Designing a minibinder for a DUF4065 domain-containing protein

How can a helical binder fit a surface where acidic and basic side chains lie among aromatic rings and methionines? This site on a DUF4065 domain-containing protein from Bifidobacteriaceae poses that problem, since covering nonpolar groups can also strip water from the charges beside them.

Target sequence: MARAIDVARYILEHRNARDHMTTAFALQKLLYYCQSWMLVAKGVTLFPDDIRAWQHGPVVVSVYPYCRGRHYVFPREIPEGHADALSLDERAVVDRILAMYDDSDDGSLGDGLERTSHRERPWADANPNGIITPDSMLDFYSQVQADPDSDHAAPVPDLANVADRTFVSGEEADWLSSMISD

Starting minibinder, 91 residues: GLLLRAAKKLIAEMEEYAKKYPEFRDAIERGVALLRASAGEFEAKYGHLLREAENEEVVARGSPEAMRLYKDLRDDFLDLRALYRDIQRHA

Computed backbone of the complex, before any changes:
């Protein structure tokens, strides 16, 4: 089972491959929603790490030391994390979630994603500083998926037909050629 | 090879960006430090083979250690490129 730092590495590496930098705040929100929608899609957690309800949103506590004091987070600043610890099925779910939440050309994740998790029931029930349990996340986000008029701010991802993603060496070659030709 | 040359150029561009965009200086300096270290280590260990190879990946396929160092170099390059492009969009 992947750890939250492994999932964090995967998220950061895959956003960076799209030239989208990730703030520490956005990383925590993405981890939270990846766990939430993994529970809905597969009935299991993506990572075993605790998520706590902090004042400004859910926080994956094991990842926080890598975020503290930094606005942007680089993948190699989480040296103990390994993106290839995720299974193909886990990568497919995370890729779908990233494709939906990270769908702008400028890399912004939208105000709703960055604000919404601290307005939803799993956070509210655990605030202050309680554990946001997998059961509470599964219960709430299953209801959100089934009823699009439910009280949530974030878009609901389409979890059907999750596509595989592979190593991206070809993109490097294309970019290298464009960079050097100047 | 190609990646090491691109890395050196990207570092030079980002050092100029650190002067021009002080709000990004901390992130630039951290990303440059990572790339300079991984590029330096790869060049020190495998630079002599690059005269005969078109791409660092070809040399990297020669051993697991070379592949690991190549992946570190490539990942640090891509991370700094992401910041470079982000600054171009938002500065």
């Amino acid at each position: 089972m992947a750890r939250a730092i492994d999932v964090a590495r995967y998220i950061l590496e895959h956003r960076n491959a799209r030239d989208h930098m990730t703030t520490a705040f956005a990383l925590q929100k993405l981890l939270y929603y990846c766990q939430s929608w993994m529970l809905v899609a597969k009935g299991v957690t993506l990572f075993p790490d605790d998520i706590r309800a902090w004042q400004h949103g859910p926080v994956v506590v094991s990842v926080y030391p890598y975020c503290r004091g930094r606005h942007y987070v680089f993948p190699r600043e989480i040296p103990e994390g390994h993106a290839d610890a995720l299974s193909l099925d886990e990568r497919a779910v995370v890729d779908r979630i990233l494709a939906m939440y990270d769908d702008s050309d400028d890399g912004s994740l939208g105000d709703g994603l960055e604000r919404t998790s601290h307005r939803e029931r799993p956070w509210a029930d655990a605030n202050p500083n309680g554990i946001i349990t997998p059961d509470s996340m599964l219960d709430f986000y299953s209801q959100v998926q089934a009823d699009p008029d439910s009280d949530h701010a974030a878009p609901v991802p389409d979890l059907a037909n999750v596509a595989d993603r592979t190593f991206v060496s070809g993109e490097e070659a294309d970019w290298l050629s464009s960079m050097i030709s100047d | 090879g190609l990646l090491l040359r691109a890395a050196k150029k990207l570092i030079a561009e980002m050092e100029e960006y650190a002067k021009k965009y002080p709000e990004f200086r901390d992130a630039i300096e951290r990303g440059v430090a990572l790339l300079r270290a991984s590029a330096g280590e790869f060049e020190a260990k495998y630079g002599h083979l690059l005269r005969e190879a078109e791409n660092e990946e070809v040399v990297a396929r020669g051993s697991p250690e070379a592949m690991r160092l190549y992946k570190d170099l490539r990942d640090d390059f891509l991370d700094l490129r992401a910041l470079y492009r982000d600054i171009q969009r938002h500065a």

All structures and binding outcomes here are computed, and confirming them would take experiments. Each candidate edits the baseline, meaning the best binder so far, and is compared with it.

Candidate 1. Ala82, in binder helix 4, rests against target Asn16, Asp19 and Met21. What does Ala82Tyr do?

Prediction: The modelled interaction gets much weaker. No reliable pose emerges, but a bulky ring plausibly cannot fit where a methyl group sits.

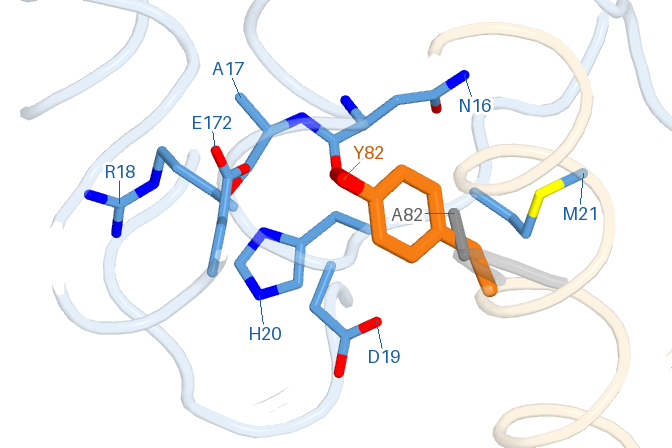
Ala82Tyr, with the old side chain in gray, the new in orange, and target residues including Asn16, Asp19 and Met21 in blue. Throughout, dashed lines are the polar contacts of just the one model drawn; the text goes by what most predictions agree on, which may be fewer bonds.

Candidate 2. Ala27, in binder helix 2, grazes target Tyr72 and Phe74. How does Ala27Phe fare?

Prediction: It is a much poorer predicted binder, with no dependable placement. The gap beside the target's rings may be too narrow for another.

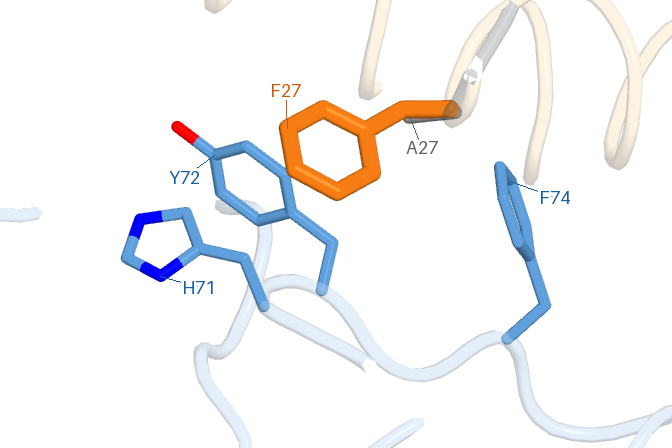
Ala27Phe overlaid on the earlier pose, near target His71, Tyr72 and Phe74.

Candidate 3. Binder Arg30, in helix 2, forms a salt bridge with target Glu77, hydrogen-bonds to the Tyr72 backbone, and touches Phe74 and the similarly charged Arg70. What follows from Arg30Asp?

Prediction: The edit is predicted to diminish binding, and the pose is uncertain. Losing arginine's reach and its pairing with target Glu77 probably outweighs any relief of repulsion.

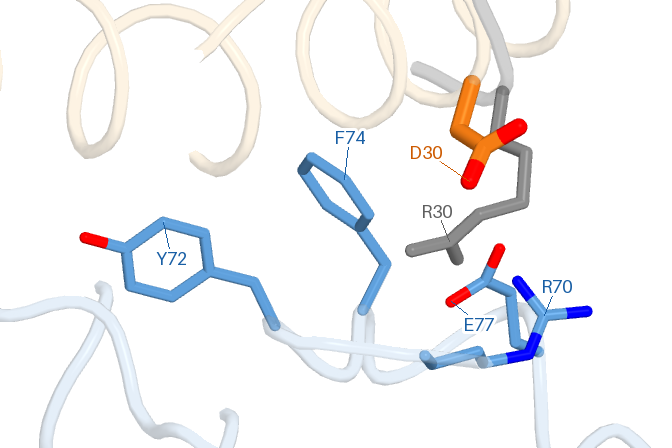
Arg30Asp with target Arg70, Tyr72, Phe74 and Glu77.

Candidate 4. Binder Arg74, in helix 4, lies against target Glu172. Does Arg74Asn matter?

Prediction: Modelled binding is about the same, so the starting design remains the baseline. The pose shifts and asparagine finds no lasting partner, suggesting that the original contact contributes little.

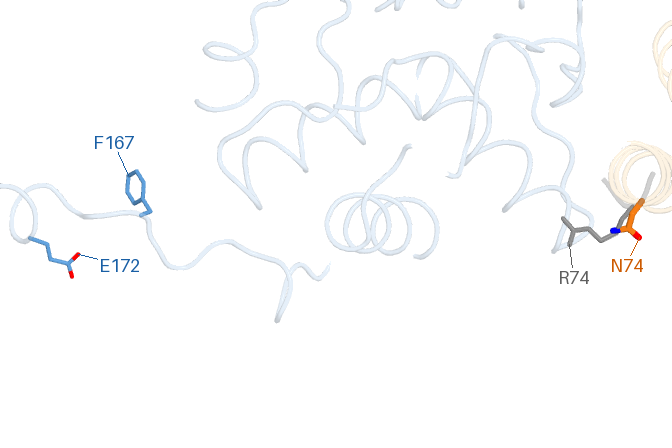
Arg74Asn with target Phe167 and Glu172.

Candidate 5. What happens when Ala82Gln replaces the alanine touching target Asn16, Asp19 and Met21 with a flexible, polar residue?

Prediction: This is a far poorer predicted binder, without a trustworthy pose. Since glutamine and tyrosine fare alike, size is the likely problem.

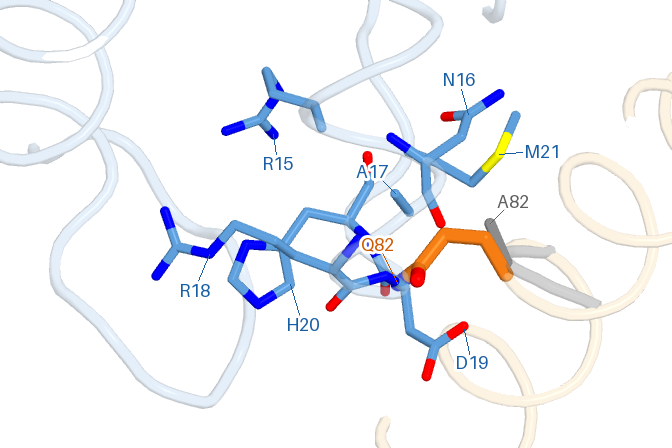
Ala82Gln overlaid on the earlier pose, near target Asn16, Asp19 and Met21.

Candidate 6. Binder Asp86, in helix 4, contacts target Met21. What is the effect of Asp86His?

Prediction: The edit is predicted to boost binding and enters the baseline. Histidine keeps the Met21 contact while touching and hydrogen-bonding to target Tyr72. A polar ring probably suits these neighbors better than a carboxylate does. The pose also shifts: binder Leu83 reaches target Phe74, while binder Arg30, Arg81 and Ala82 lose their contacts with target Phe74, Asp19 and Met21, respectively.

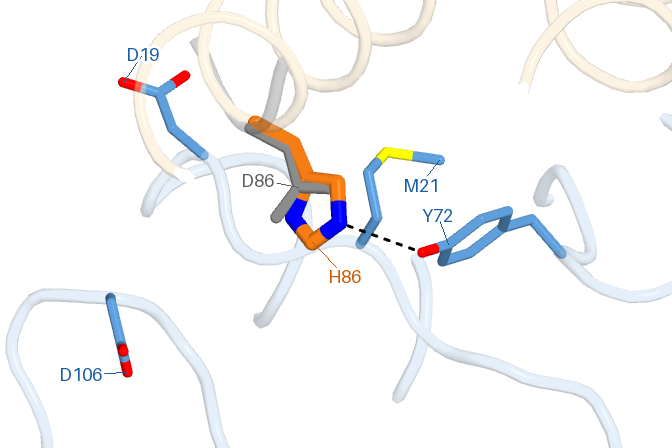
Asp86His with target Asp19, Met21, Tyr72 and Asp106.

Candidate 7. In helix 4, binder Asp76 forms a salt bridge with target Arg76, and binder Arg89 touches target Asp19 and hydrogen-bonds to its backbone. How does Asp76Arg/Arg89Asn compare?

Prediction: The modelled interaction gets far weaker, and no convincing pose results. Placing arginine opposite arginine could cause repulsion, and asparagine may be too short for the backbone bond. Either edit could be responsible.

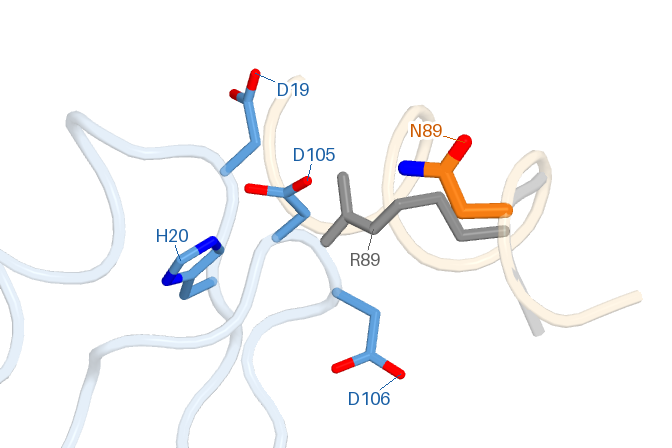
Arg89Asn overlaid on the earlier pose, near target Asp19, His20, Asp105 and Asp106.

Candidate 8. Binder Leu34, in helix 2, touches target Phe74. Binder Asp79, in helix 4, hydrogen-bonds to target Asn16 and lies against Phe74 and Pro75. What does Leu34Met/Asp79Gly do?

Prediction: It is a much better predicted binder, and both edits carry forward. Methionine spans target Phe74, Arg76 and Glu77, while glycine only brushes Asn16, Met21 and Phe74. In the shifted pose, binder Arg30 regains target Phe74, and binder Asp75 pairs with target Arg9, though it also nears the acidic Glu13. Removing a partly buried charge may let the helix settle while methionine improves packing, but their contributions are not separated.

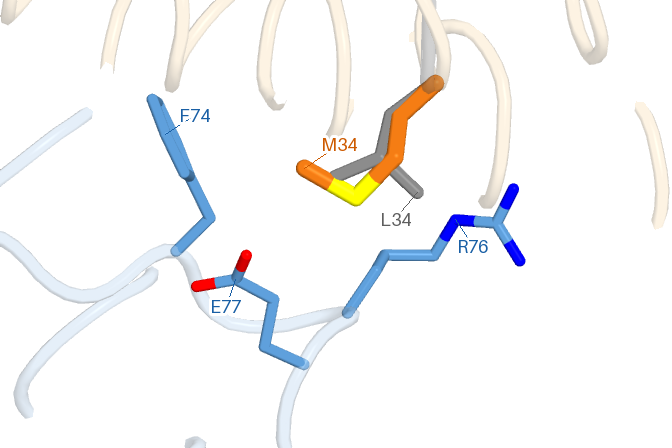
Leu34Met with target Phe74, Arg76 and Glu77, the old binder overlaid on the new pose.

Candidate 9. Binder Asp75, in helix 4, now bridges to target Arg9 and touches Glu13. What comes of Asp75Glu?

Prediction: Computed binding is essentially unchanged, and the baseline stays. Glutamate loses the bridge, remains beside target Glu13 and reaches Pro75 and Arg76, while binder Leu78 leaves target Asn16. The gains and losses may cancel.

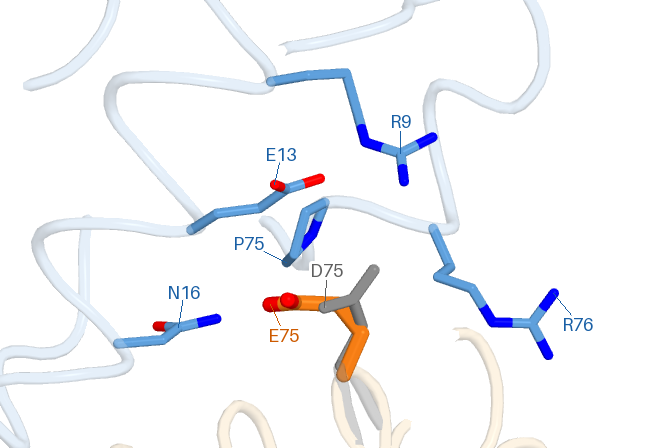
Asp75Glu with target Arg9, Glu13, Pro75 and Arg76.

Candidate 10. Binder Arg30 engages target Arg70, Tyr72, Phe74 and Glu77, and binder Arg74 now forms a salt bridge with target Glu172. How does Arg30Ala/Arg74Lys fare?

Prediction: The modelled interaction gets weaker. Alanine merely skims target Phe74, and lysine has no consistent partner. Given candidates 3 and 4, losing binder Arg30 is the likelier cause.

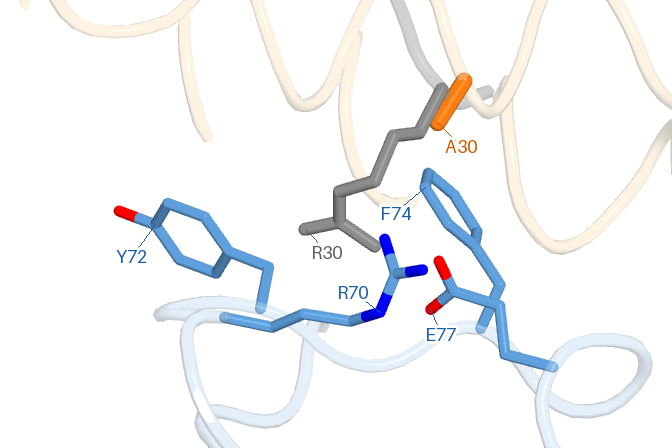
Arg30Ala with target Arg70, Tyr72, Phe74 and Glu77.

Candidate 11. Binder Phe24, in helix 2, rests on target Tyr72, and binder Phe77, in helix 4, on target Met179. What follows from Phe24Asn/Phe77Lys?

Prediction: The pair is predicted to diminish binding greatly, leaving the pose unresolved. Replacing both rings with polar groups probably removes hydrophobic packing and may disturb the binder's own fold.

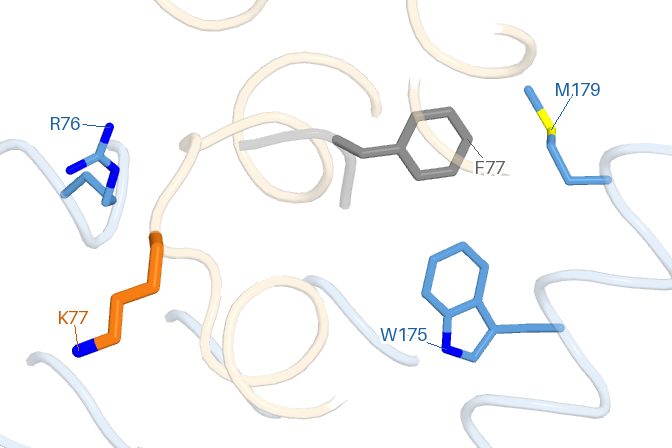
Phe77Lys overlaid on the earlier pose, near target Arg76, Trp175 and Met179.

Candidate 12. Binder Leu2, in helix 1, grazes target Ile180, while binder Arg74 pairs with target Glu172. What does Leu2Ile/Arg74Lys change?

Prediction: Modelled binding stays about level, and neither edit is kept. Neither new residue holds a target contact, so the Glu172 salt bridge appears dispensable. This also supports Arg30Ala as the costly edit in candidate 10.

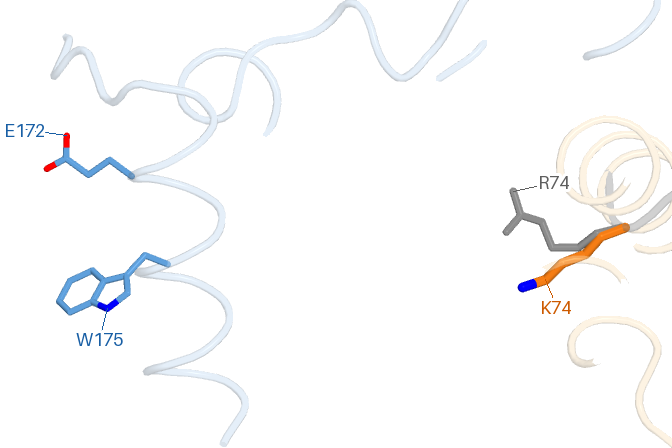
Arg74Lys with target Glu172 and Trp175.

Candidate 13. Binder Asp72, in helix 4, forms a salt bridge with target Arg76, and binder Gly79 lightly touches target Asn16, Met21 and Phe74. What is the effect of Asp72Glu/Gly79Asp?

Prediction: The result is a much poorer predicted binder. Glutamate scarcely contacts target Arg76. The restored aspartate recovers its hydrogen bond to target Asn16 and its contacts with Phe74 and Pro75, but binder Asp75 loses target Arg9. This fits a penalty for aspartate at position 79, although the broken Arg76 bridge could also explain it.

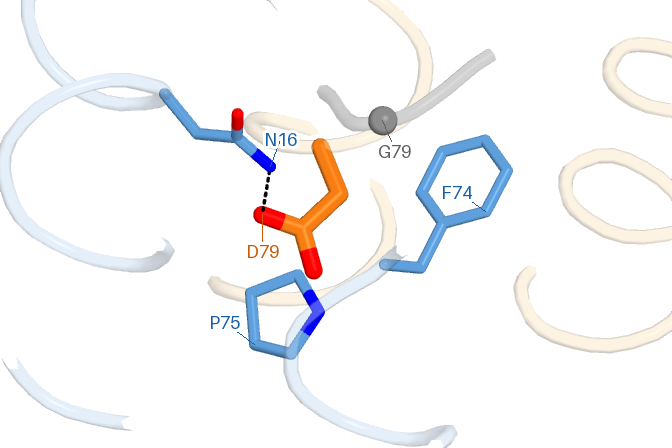
Gly79Asp with target Asn16, Phe74 and Pro75.

Candidate 14. Binder Asp76 pairs with target Arg76, and binder His86 touches target Met21 and hydrogen-bonds to Tyr72. How does Asp76Glu/His86Phe compare?

Prediction: The modelled interaction gets much weaker. Glutamate preserves the salt bridge, and phenylalanine contacts target Met21, Tyr72 and Asp106 but cannot make histidine's hydrogen bond. Binder Asp75 also loses target Arg9. These polar losses may matter, though neither edit is tested alone.

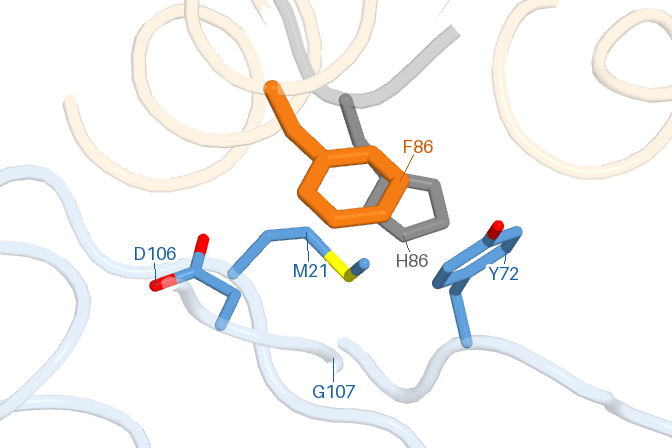
His86Phe with target Met21, Tyr72 and Asp106.

Candidate 15. Binder Met34 lies across target Phe74, Arg76 and Glu77, and binder Leu83, in helix 4, touches target Met21. What happens with Met34Phe/Leu83Tyr?

Prediction: Together they are predicted to diminish binding sharply. Phenylalanine keeps methionine's partners, and tyrosine adds target Tyr72 and Phe74. However, binder Phe24 loses target Tyr72 and binder Asp72 loses target Arg76, suggesting that the added bulk displaces useful neighbors.

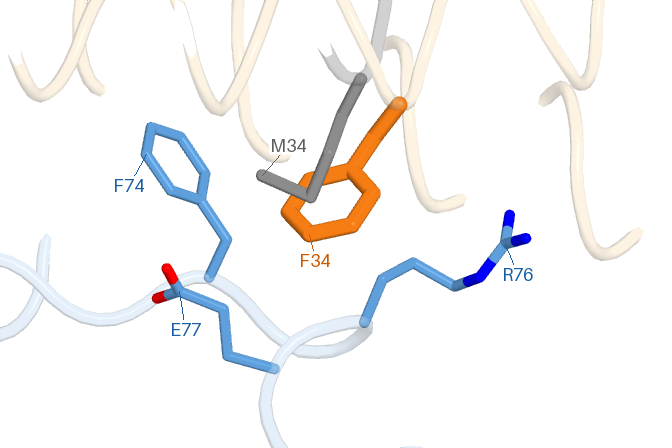
Met34Phe with target Phe74, Arg76 and Glu77.

Candidate 16. Binder Tyr70, in helix 4, hydrogen-bonds to target Glu172, and binder Ala82 sits against target Asn16, Asp19 and Met21. What does Tyr70Arg/Ala82Leu do?

Prediction: It is a far poorer predicted binder. Arginine makes no stable contact, while leucine retains alanine's partners. Binder Arg30 loses target Phe74, and binder Asp75 loses target Arg9 and Glu13. Crowding at position 82 would match the earlier edits there, but the lost hydrogen bond may contribute.

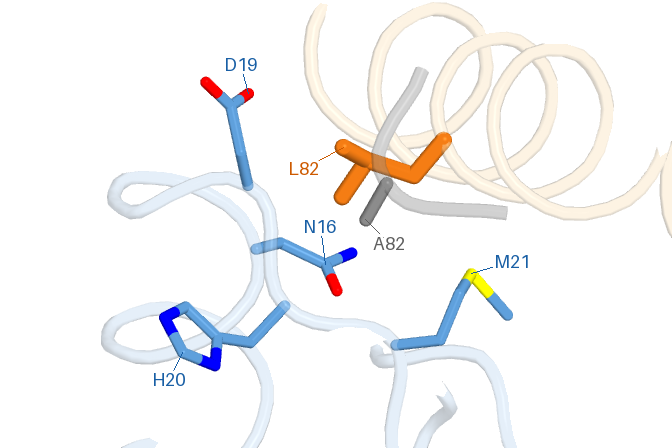
Ala82Leu with target Asn16, Asp19, His20 and Met21.

Candidate 17. Binder Leu2 just reaches target Ile180, and binder Gly79 skims target Asn16, Met21 and Phe74. How does Leu2Arg/Gly79Ala fare?

Prediction: Computed binding hardly moves, and the baseline stands. Arginine has no regular partner, while alanine adds a faint contact with target Pro75 to those of glycine. Position 79 seems to have room for a methyl group.

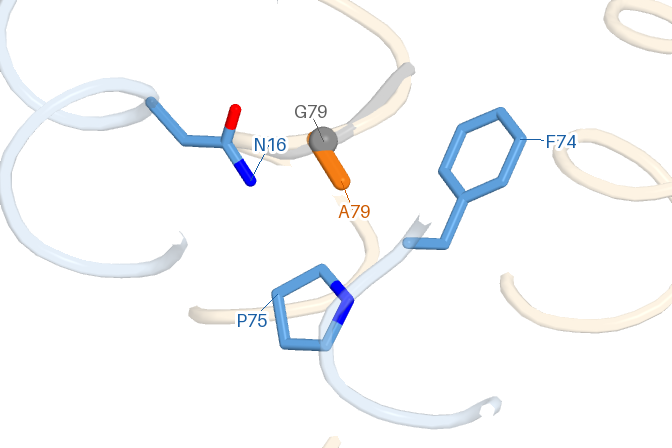
Gly79Ala with target Asn16, Phe74 and Pro75.

Candidate 18. Binder Leu2 brushes target Ile180, while Ala53, in a binder loop, has no persistent target contact. What comes of Leu2Arg/Ala53Asp?

Prediction: The modelled interaction is about as strong as before, and the edits are not kept. Neither new residue steadily engages the target, so both charges probably remain in water.

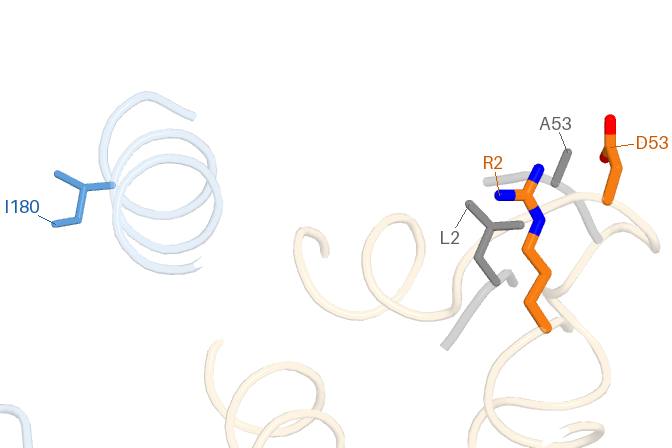
Leu2Arg/Ala53Asp with target Ile180.

The best design overall is candidate 8, which carries Leu34Met/Asp79Gly/Asp86His. It is a much better predicted binder than the starting design, and its interface is modelled with confidence.

Final sequence: GLLLRAAKKLIAEMEEYAKKYPEFRDAIERGVAMLRASAGEFEAKYGHLLREAENEEVVARGSPEAMRLYKDLRDDFLGLRALYRHIQRHA

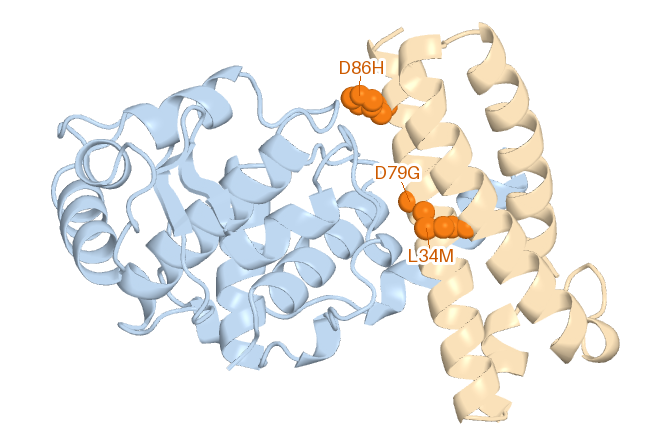
The final complex, with the target in pale blue, the binder in pale orange and the side chains that differ from the start as orange spheres.

The predictions favor a close fit of binder helices 2 and 4 around target Met21, Tyr72 and Phe74. On the binder, this means glycine or alanine at 79, alanine at 27 and 82, and a hydrogen-bonding histidine at 86. Flexible Met34, along with Phe24, Phe77 and Leu83, supplies nonpolar packing, although the evidence for these comes from paired edits.

Around that center, the favored design pairs binder Arg30 with target Glu77, binder Asp72 and Asp76 with target Arg76, and binder Arg89 with the backbone of target Asp19. Binder positions 2, 53, 74 and 75 appear more forgiving. The predictions argue against bulk at 27 or 82 and against replacing Arg30. Less directly, they disfavor aspartate at 79, aromatic rings at 34 and 83 together, and a positive charge facing target Arg76.